# Design review: a minibinder for a Streptomyces DsbA family protein

Target, a DsbA family protein from an unclassified Streptomyces: MSDSSSAAPVVLDVWCDLQCPDCHRALTDVHALRARYGDRIDVRLRHFPLEKNRHAYAAAQAAEEAVAQGSGRPYIEAVLARTADLAGGGEKLLVEVARELDLDAEEFDTALIDGRHMLIVDADQAEGKAIGVTGTPTYVIGGERLDGGKSQEGLRERIEEIADRLLAEQG

Starting binder, 64 residues: SLVEILSKLSASELADVYEEALEKIKKVAKDKAERKRMVKAAQEIYFKAKARREGRPYTSIYLQ

A model of the two together, with the target as the first chain:
């Protein structure tokens, strides 16, 4: 009856600003959701650098370079753990995190200088604006947009409710 | 103005112009500091043209 191996996973988009402490706090829920659903959920980071966060746009580009080097999740989580330090260290911190993770830090520095990933980040931000994202983190699943920036209370439970419904509908 | 002209391009055409500018900058910039300044200028033009096309004020938050 249920053939999850042939069905697309449920997509959860998490619109994030990598300088936003609330996005760091959201990692607990992201980890729990991945543990609960395994490969039946695809939790995707979507870039939404906020105007107020001076280094968020550069951090999003750095995250894309980490993806290109095969280590996107570890890099993103390391940067989110250091949002206060990012405000003071900026581009230098982003390269230092890459070095700490044994990534090609010289290529990171080059990618940031060259603006290599600007258009990818711009496209994500434009899509977020088009679907009504105004703050971070914002979750989108099953067509429902959930604002996680003000309160995380009950949010994971609502996401699980939607995910369970969508998975049952595939069956 | 250049921004005005570029603002009449489609989103994909503007992205192509920006990427071509980046490739040229890689070839002509004499050092890392000059390359960074030139890329920042190209990004500024890109975002100004995009904002004009969308009928929005320009913001510099996206530049380092």
């Amino acid at each position: 009856m249920s053939d999850s191996s042939s069905a697309a996973p449920v997509v959860l988009d998490v619109w994030c600003d990598l300088q936003c402490p609330d996005c760091h706090r959201a990692l607990t829920d992201v980890h729990a959701l991945r543990a609960r659903y395994g490969d039946r959920i695809d939790v995707r980071l979507r870039h939404f650098p906020l105007e107020k966060n001076r280094h968020a746009y550069a951090a999003a580009q750095a995250a894309e370079e980490a993806v290109a080097q095969g280590s996107g999740r570890p890099y993103i989580e390391a940067v989110l753990a250091r949002t206060a330090d990012l405000a003071g260290g900026g581009e230098k911190l982003l390269v230092e995190v890459a070095r700490e993770l044994d990534l090609d830090a010289e290529e990171f520095d080059t990618a940031l200088i060259d603006g290599r990933h600007m258009l990818i980040v711009d496209a994500d931000q434009a899509e977020g604006k088009a679907i009504g994202v105004t703050g971070t983190p914002t979750y989108v699943i099953g067509g429902e947009r959930l604002d996680g920036g003000k309160s995380q209370e009950g949010l994971r439970e609502r996401i699980e409710e939607i995910a369970d419904r969508l998975l049952a509908e595939q069956g | 103005s250049l921004v005005e002209i570029l603002s009449k391009l489609s989103a994909s055409e503007l992205a192509d112009v920006y990427e071509e500018a980046l490739e040229k900058i890689k070839k002509v910039a004499k050092d890392k500091a000059e390359r960074k300044r030139m890329v920042k200028a190209a990004q500024e033009i890109y975002f100004k043209a995009k904002a004009r096309r969308e009928g929005r004020p320009y913001t510099s938050i996206y530049l380092q």

The site centres on the target's hydrophobic Ile113, Met118 and Leu119, set among the acidic Asp109, Asp114 and Asp122. Binder helices 2 and 3 cover this surface, while the binder's tail reaches target Glu51, Arg54 and Tyr57. All structures and shifts in binding here are computed, not measured. Each variant is built on the best design so far, called the template.

## The helices around target Ile113, Asp114 and Met118

V39I enlarges a helix 3 valine resting on target Asp114. Carrying it, the binder is predicted to bind worse than the template. Ile39 still meets that aspartate, but binder Lys32 leaves target Ile113, so the added bulk may shift the helix.

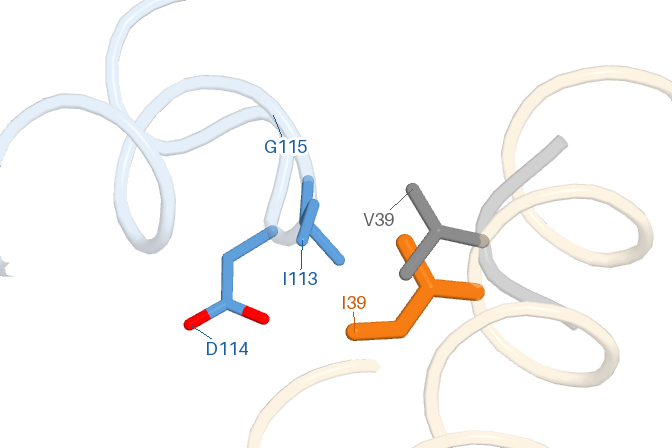
V39I beside target Ile113, Asp114 and Gly115, with the old side chain gray, the new one orange and target residues blue. Throughout, dashed lines are the polar contacts of just the one model drawn; the description keeps to bonds found in a majority of the models.

L22Y replaces a helix 2 leucine that grazes target Asp114 and Gly115. Predicted affinity declines from the template's. Tyr22 lies against the aspartate, a closer contact that does not explain the loss.

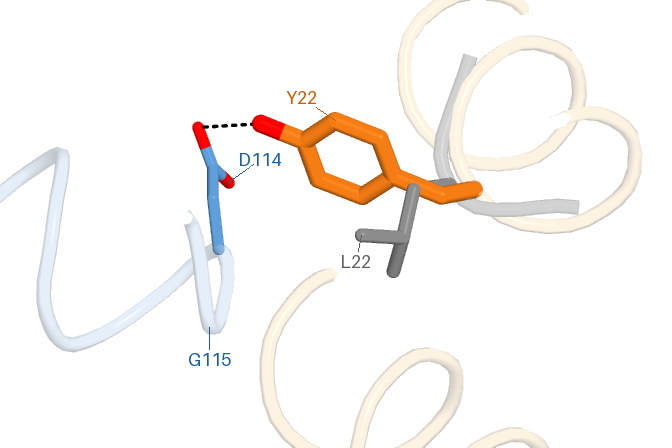
L22Y beside target Asp114 and Gly115.

F47I removes a helix 3 ring lying against target Tyr57 and Met118. Where this change is made, modelled affinity drops steeply. No reliable pose emerges; a short, branched side chain probably cannot replace the ring's broad face.

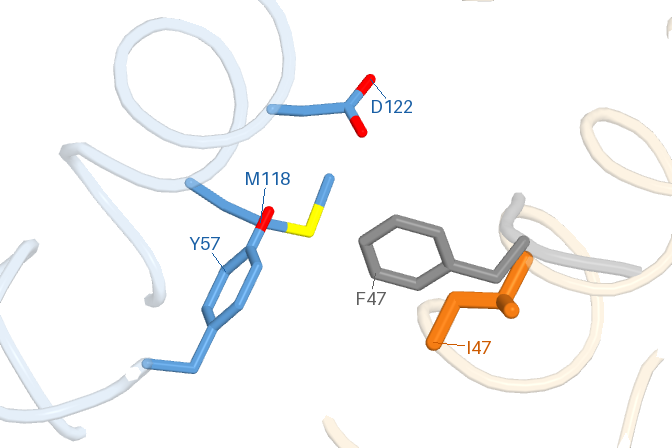
F47I laid onto the template's pose, with target Tyr57, Met118 and Asp122.

K36P replaces a helix 3 lysine touching target Ile113. Following it, the complex shows severely impaired predicted binding. The pose is uncertain, and proline, lacking a backbone NH, likely disrupts the helix.

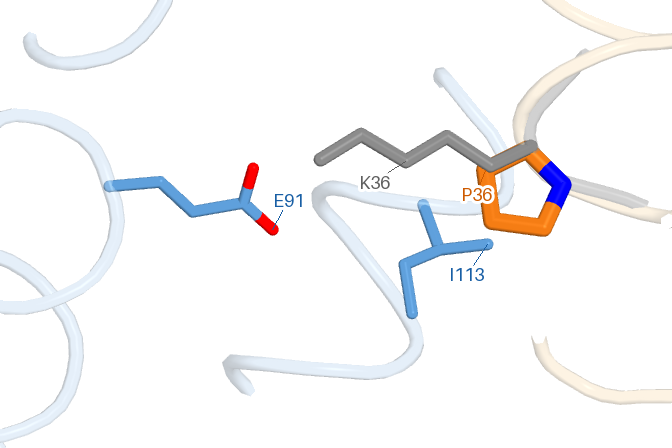
K36P laid onto the template's pose, with target Glu91 and Ile113.

## The helical face and the tail

K36R, F47L, R56Y and I61P come together. Binder Lys36 touches target Ile113, Phe47 meets target Tyr57 and Met118, Arg56 sits near the like-charged target Lys129, and Ile61 rests on target Glu51 and Arg54. Computed against the template, the outcome is negative for binding. With no dependable pose, losing the Phe47 ring is only one possible cause.

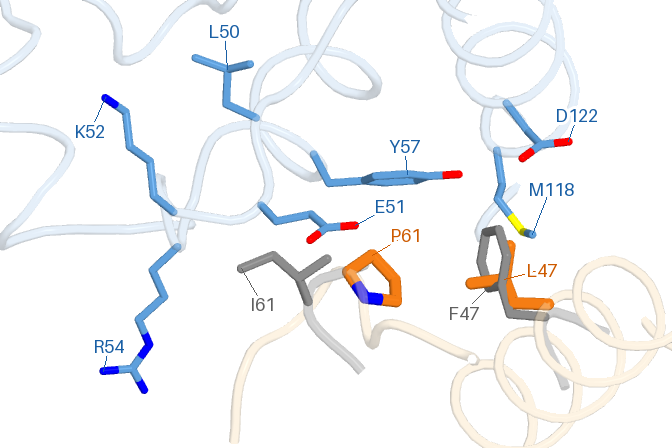
I61P and F47L with target Glu51, Arg54, Tyr57 and Met118.

L22I, R35D, K50R and I61Q alter the leucine near target Asp114, salt bridges to target Asp114 and Asp122, and the tail contact with target Glu51 and Arg54. Once they are in the sequence, affinity is expected to be far lower. The binder cannot be placed reliably; Asp35 may repel the aspartate that arginine attracted.

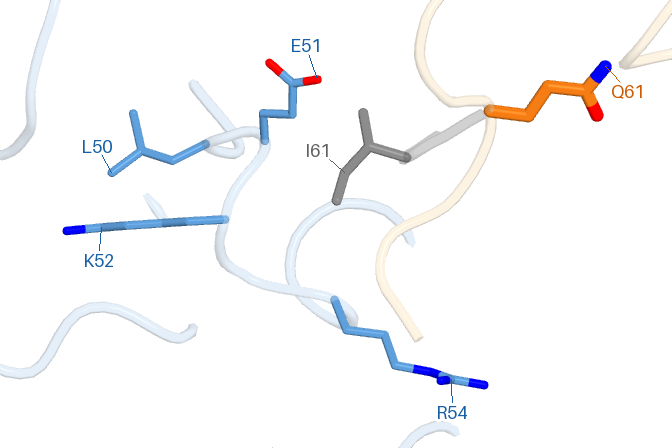
I61Q laid onto the template's pose, with target Glu51 and Arg54.

K36F, Q43Y, K50Y and R56Y put aromatic rings in place of polar residues facing target Ile113, Met118, Asp122 and Lys129, respectively. Carrying them, the binder is predicted to bind far worse than the template. No clear pose results, and losing the Lys50 salt bridge may contribute.

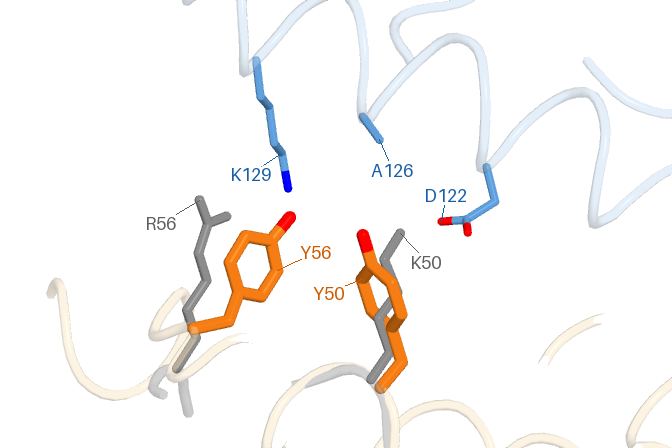
R56Y and K50Y laid onto the template's pose, with target Asp122, Ala126 and Lys129.

A15L, E19D, F47N and T59A change two helix 2 contacts with target Leu119, the ring on target Tyr57 and Met118, and a threonine brushing target Glu51. The affinity prediction is a steep decline from the template. Placement is unreliable, though polar Asn47 seems a poor match for the ring's hydrophobic seat.

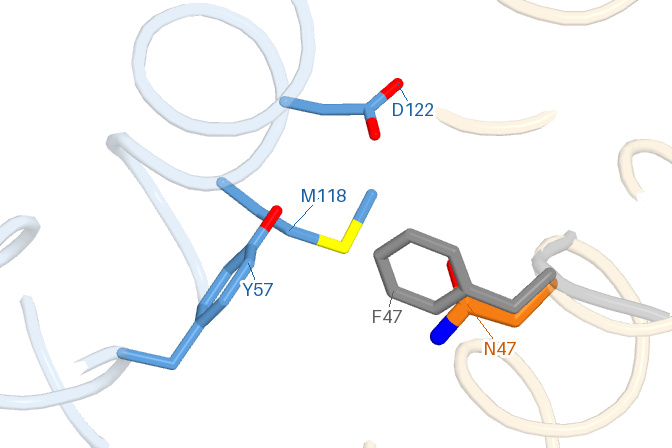
F47N laid onto the template's pose, with target Tyr57, Met118 and Asp122.

## Target Asp114 and the adjoining loop

R35K replaces the helix 3 arginine salt-bridged to target Asp114. Where this change is made, predicted affinity climbs sharply, and the variant becomes the template. Lys35 only skims target Ile113 and Asp114. However, binder Tyr18 gains a hydrogen bond to the backbone of target Gly115, Leu22 settles on that glycine, and Phe47 reaches target Asp122, although the tail loses some contacts. Releasing the arginine may let the helices seat better.

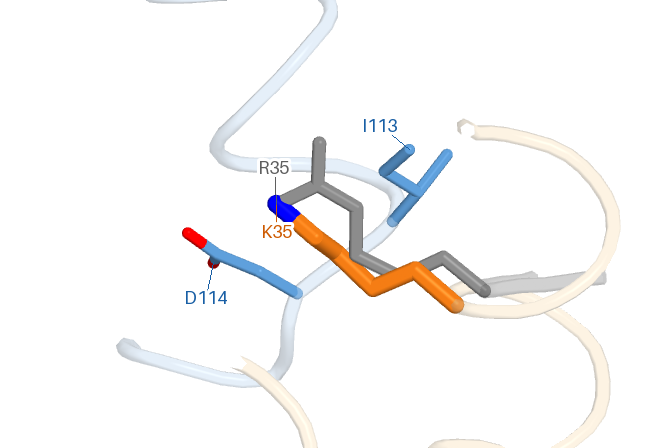
R35K beside target Ile113 and Asp114.

V17A, L22Y, K35R and I61P alter a valine with no steady partner, the leucine on target Gly115, the new lysine, and an isoleucine now on target Tyr57. Following these changes, the modelled complex shows greatly impaired binding. Tyr22 meets target Asp114, Arg35 bridges to it again, and Pro61 keeps the tail contact. Binder Tyr18 loses its hydrogen bond and Lys32 its bridge to target Asp109. This fits the idea that Arg35 imposes a poorer seating, without isolating it.

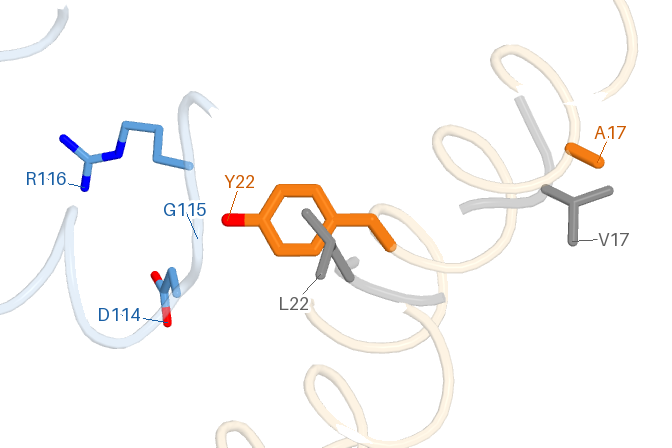
L22Y and V17A with target Asp114, Gly115 and Arg116.

I5E, L22R, K36R and I61K come next. Binder Ile5 has no steady partner, Leu22 touches target Gly115, Lys36 reaches target Glu91 and Ile113, and Ile61 meets target Tyr57. Computed against the template, the outcome is positive for binding, and all four are kept. Arg22 forms a salt bridge with target Asp114, hydrogen-bonds to its backbone and lies along target Gly115 and Arg116. Arg36 keeps the lysine's partners, and Lys61 moves to target Glu51. Arg22 plausibly helps by matching both the charge and the backbone here, but its share is unknown.

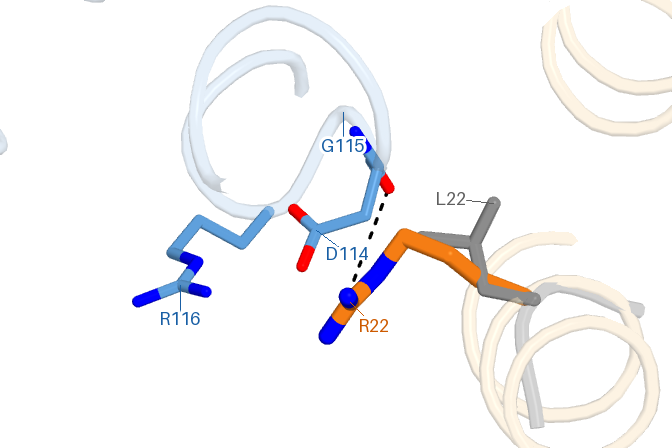
L22R beside target Asp114, Gly115 and Arg116.

## The Met118 and Leu119 patch and its acidic rim

K32Q, Y46E, F47L and K61R replace the bridge to target Asp109, two rings on target Met118 and Asp122, and the lysine on target Glu51. Once they are in the sequence, affinity is expected to be much lower. No trustworthy pose remains. Glu46 would trade hydrophobic packing and a hydrogen bond for likely repulsion from target Asp122.

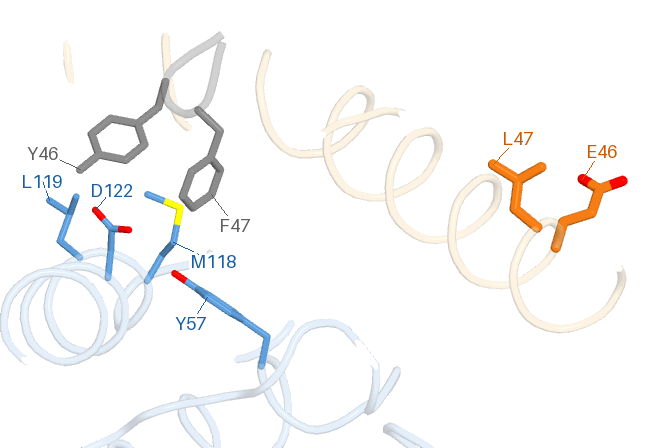
Y46E and F47L laid onto the template's pose, with target Tyr57, Met118, Leu119 and Asp122.

E19Q, K32R, F47M and K50L alter residues contacting target Leu119, Asp109, Met118 and Asp122, respectively. Carrying them, the binder is predicted to bind far worse than the template. Its position is unresolved; removing both the Phe47 ring and the Lys50 charge probably undermines helix 3's hold.

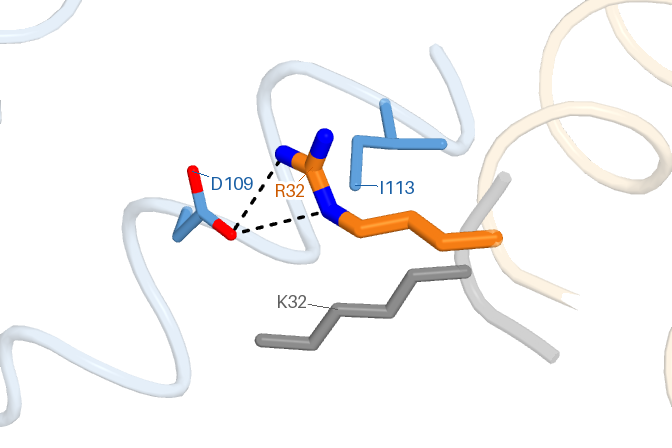
K32R beside target Asp109 and Ile113.

V39M, Q43E, Y46E and Q64N change the valine on target Asp114, two residues on target Met118, and a glutamine grazing target Arg54. Modelled affinity shows a large decline from the template. No pose is dependable, and two new carboxylates probably suit this acid-rimmed patch badly.

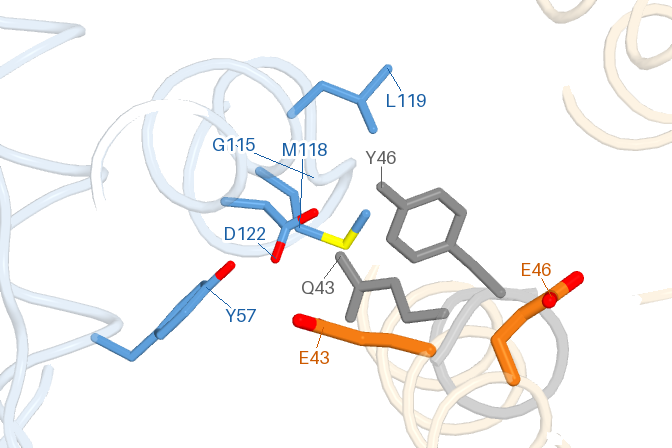
Y46E and Q43E laid onto the template's pose, with target Met118, Leu119 and Asp122.

Y18I, K32H, R36W and Y46N replace both tyrosines on target Met118 and Leu119, along with the bridges to target Asp109 and Glu91. Where these changes are made, predicted affinity falls sharply. The pose is uncertain, and too many interactions are removed to single one out.

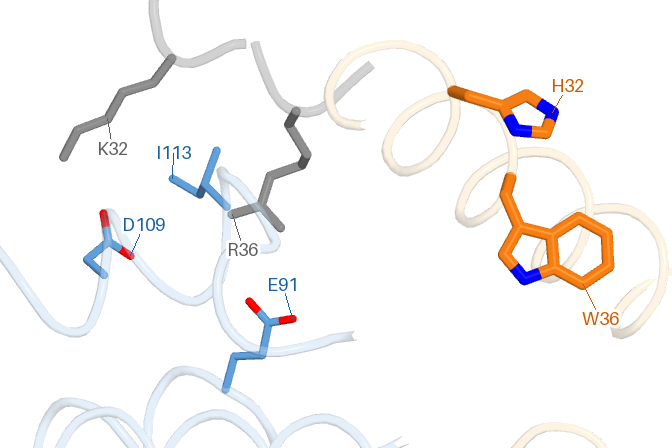
R36W and K32H laid onto the template's pose, with target Glu91, Asp109 and Ile113.

## The interface edges and helix 2

K26V, K40R, A41E and L63A all replace residues without a steady target contact. Following them, the complex shows improved predicted binding, and this variant becomes the template. Val26 rests on target Asp114, Arg40 bridges to target Glu91, and Glu41 remains unengaged. Ala63 lies against target Arg54 and His55, with a backbone-to-backbone hydrogen bond to the arginine, perhaps because a small side chain lets the tail approach. Any of these additions may contribute.

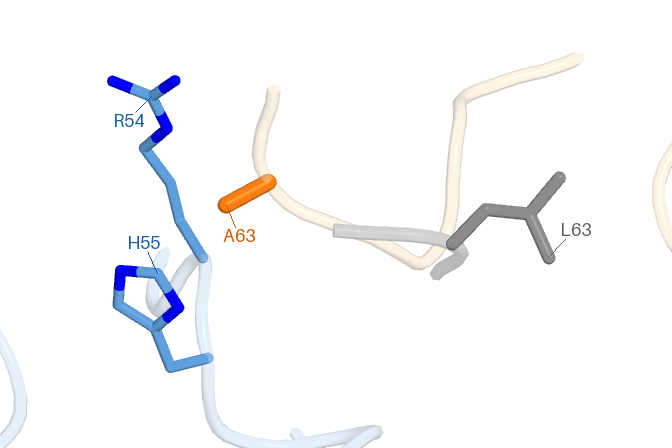
L63A beside target Arg54 and His55, with the old binder laid onto the new pose.

A15M, Y18W, V26M and R36Y alter residues contacting target Leu119, Gly115, Asp114 and Glu91, respectively. Computed against the template, the outcome is strongly negative for binding. All four still touch the target, but the hydrogen bond from binder position 18, the salt bridge from 36 and the Ala63 backbone bond disappear. Bulk apparently cannot replace these polar links.

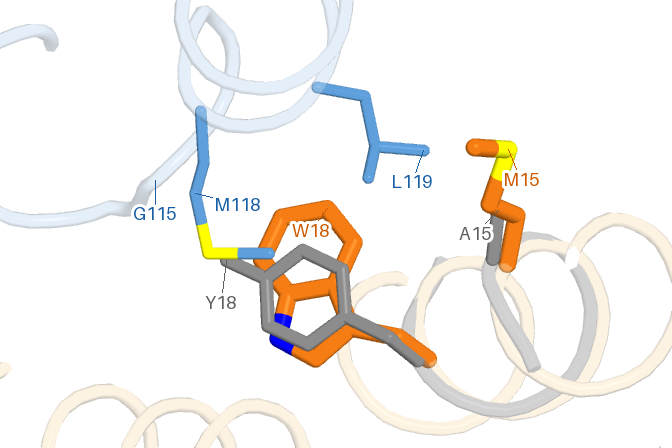
Y18W and A15M with target Gly115, Met118 and Leu119.

A15V, E19H, R22K and Q43R change two residues on or near target Leu119, the arginine holding target Asp114, and the glutamine on target Met118. Once they are in the sequence, affinity is expected to be far lower. There is no reliable pose, though Lys22 may fail to reproduce arginine's spread of hydrogen bonds.

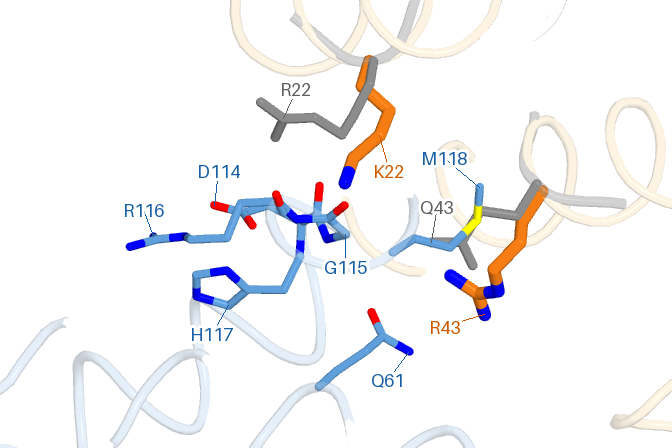
R22K and Q43R laid onto the template's pose, with target Asp114, Gly115, Arg116 and Met118.

V26K, V39M, K61S and Y62S replace two valines on target Asp114 and two tail residues on target Tyr57, which also hydrogen-bond to target Gln125 and Gln61. Carrying these changes, the binder is predicted to bind much worse than the template. Met39 keeps its contact, but Lys26 disengages, the serines only brush the target, and Ala63 loses its backbone bond. A loosened tail is a likely contributor.

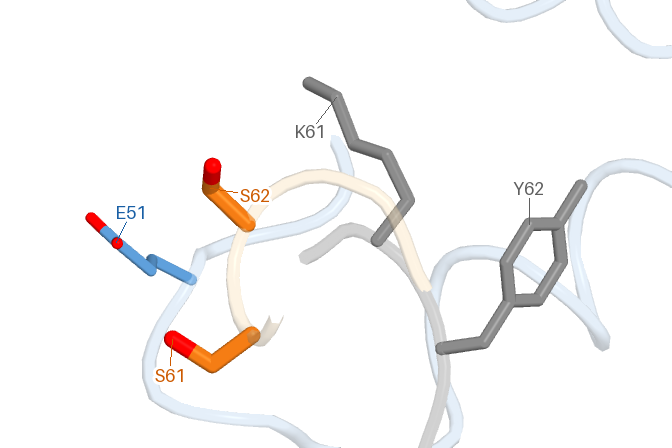
Y62S and K61S near target Glu51, with the old binder laid onto the new pose.

## The whole interface

The best design carries I5E, L22R, K26V, R35K, K36R, K40R, A41E, I61K and L63A. It is predicted to bind far better than the start, with a confidently modelled interface.

Final sequence: SLVEELSKLSASELADVYEEAREKIVKVAKDKAEKRRMVREAQEIYFKAKARREGRPYTSKYAQ

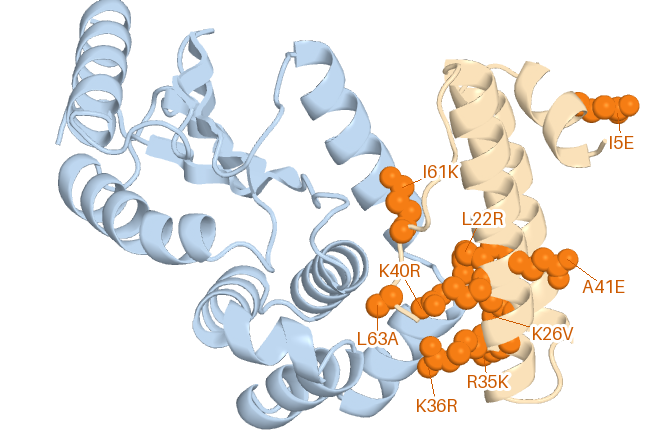
The final complex, with the target pale blue, the binder pale orange and side chains that differ from the start as orange spheres.

The predictions favor an aromatic centre of binder Tyr18, Tyr46 and Phe47 over the target's Met118 and Leu119 patch, with the tyrosines hydrogen-bonding to target Gly115 and Asp122. Around it they favor basic side chains facing acids: binder Arg22 at target Asp114, Lys32 at target Asp109, Arg36 and Arg40 at target Glu91, and Lys50 at target Asp122. Binder position 35 shows that a salt bridge is not always a gain, since lysine is preferred there despite giving one up. The best model also has compact valines at binder positions 26 and 39, and a tail held by Lys61, Tyr62 and a small Ala63.

Single changes argue against Tyr22, Arg35, Pro36, Ile39 and Ile47 in the binder. Less directly, because the changes come in groups, the predictions discourage acids at binder positions 35, 43 and 46, removing the central rings, trading salt-bridging residues for aromatic bulk, and trimming positions 61 and 62 to serine.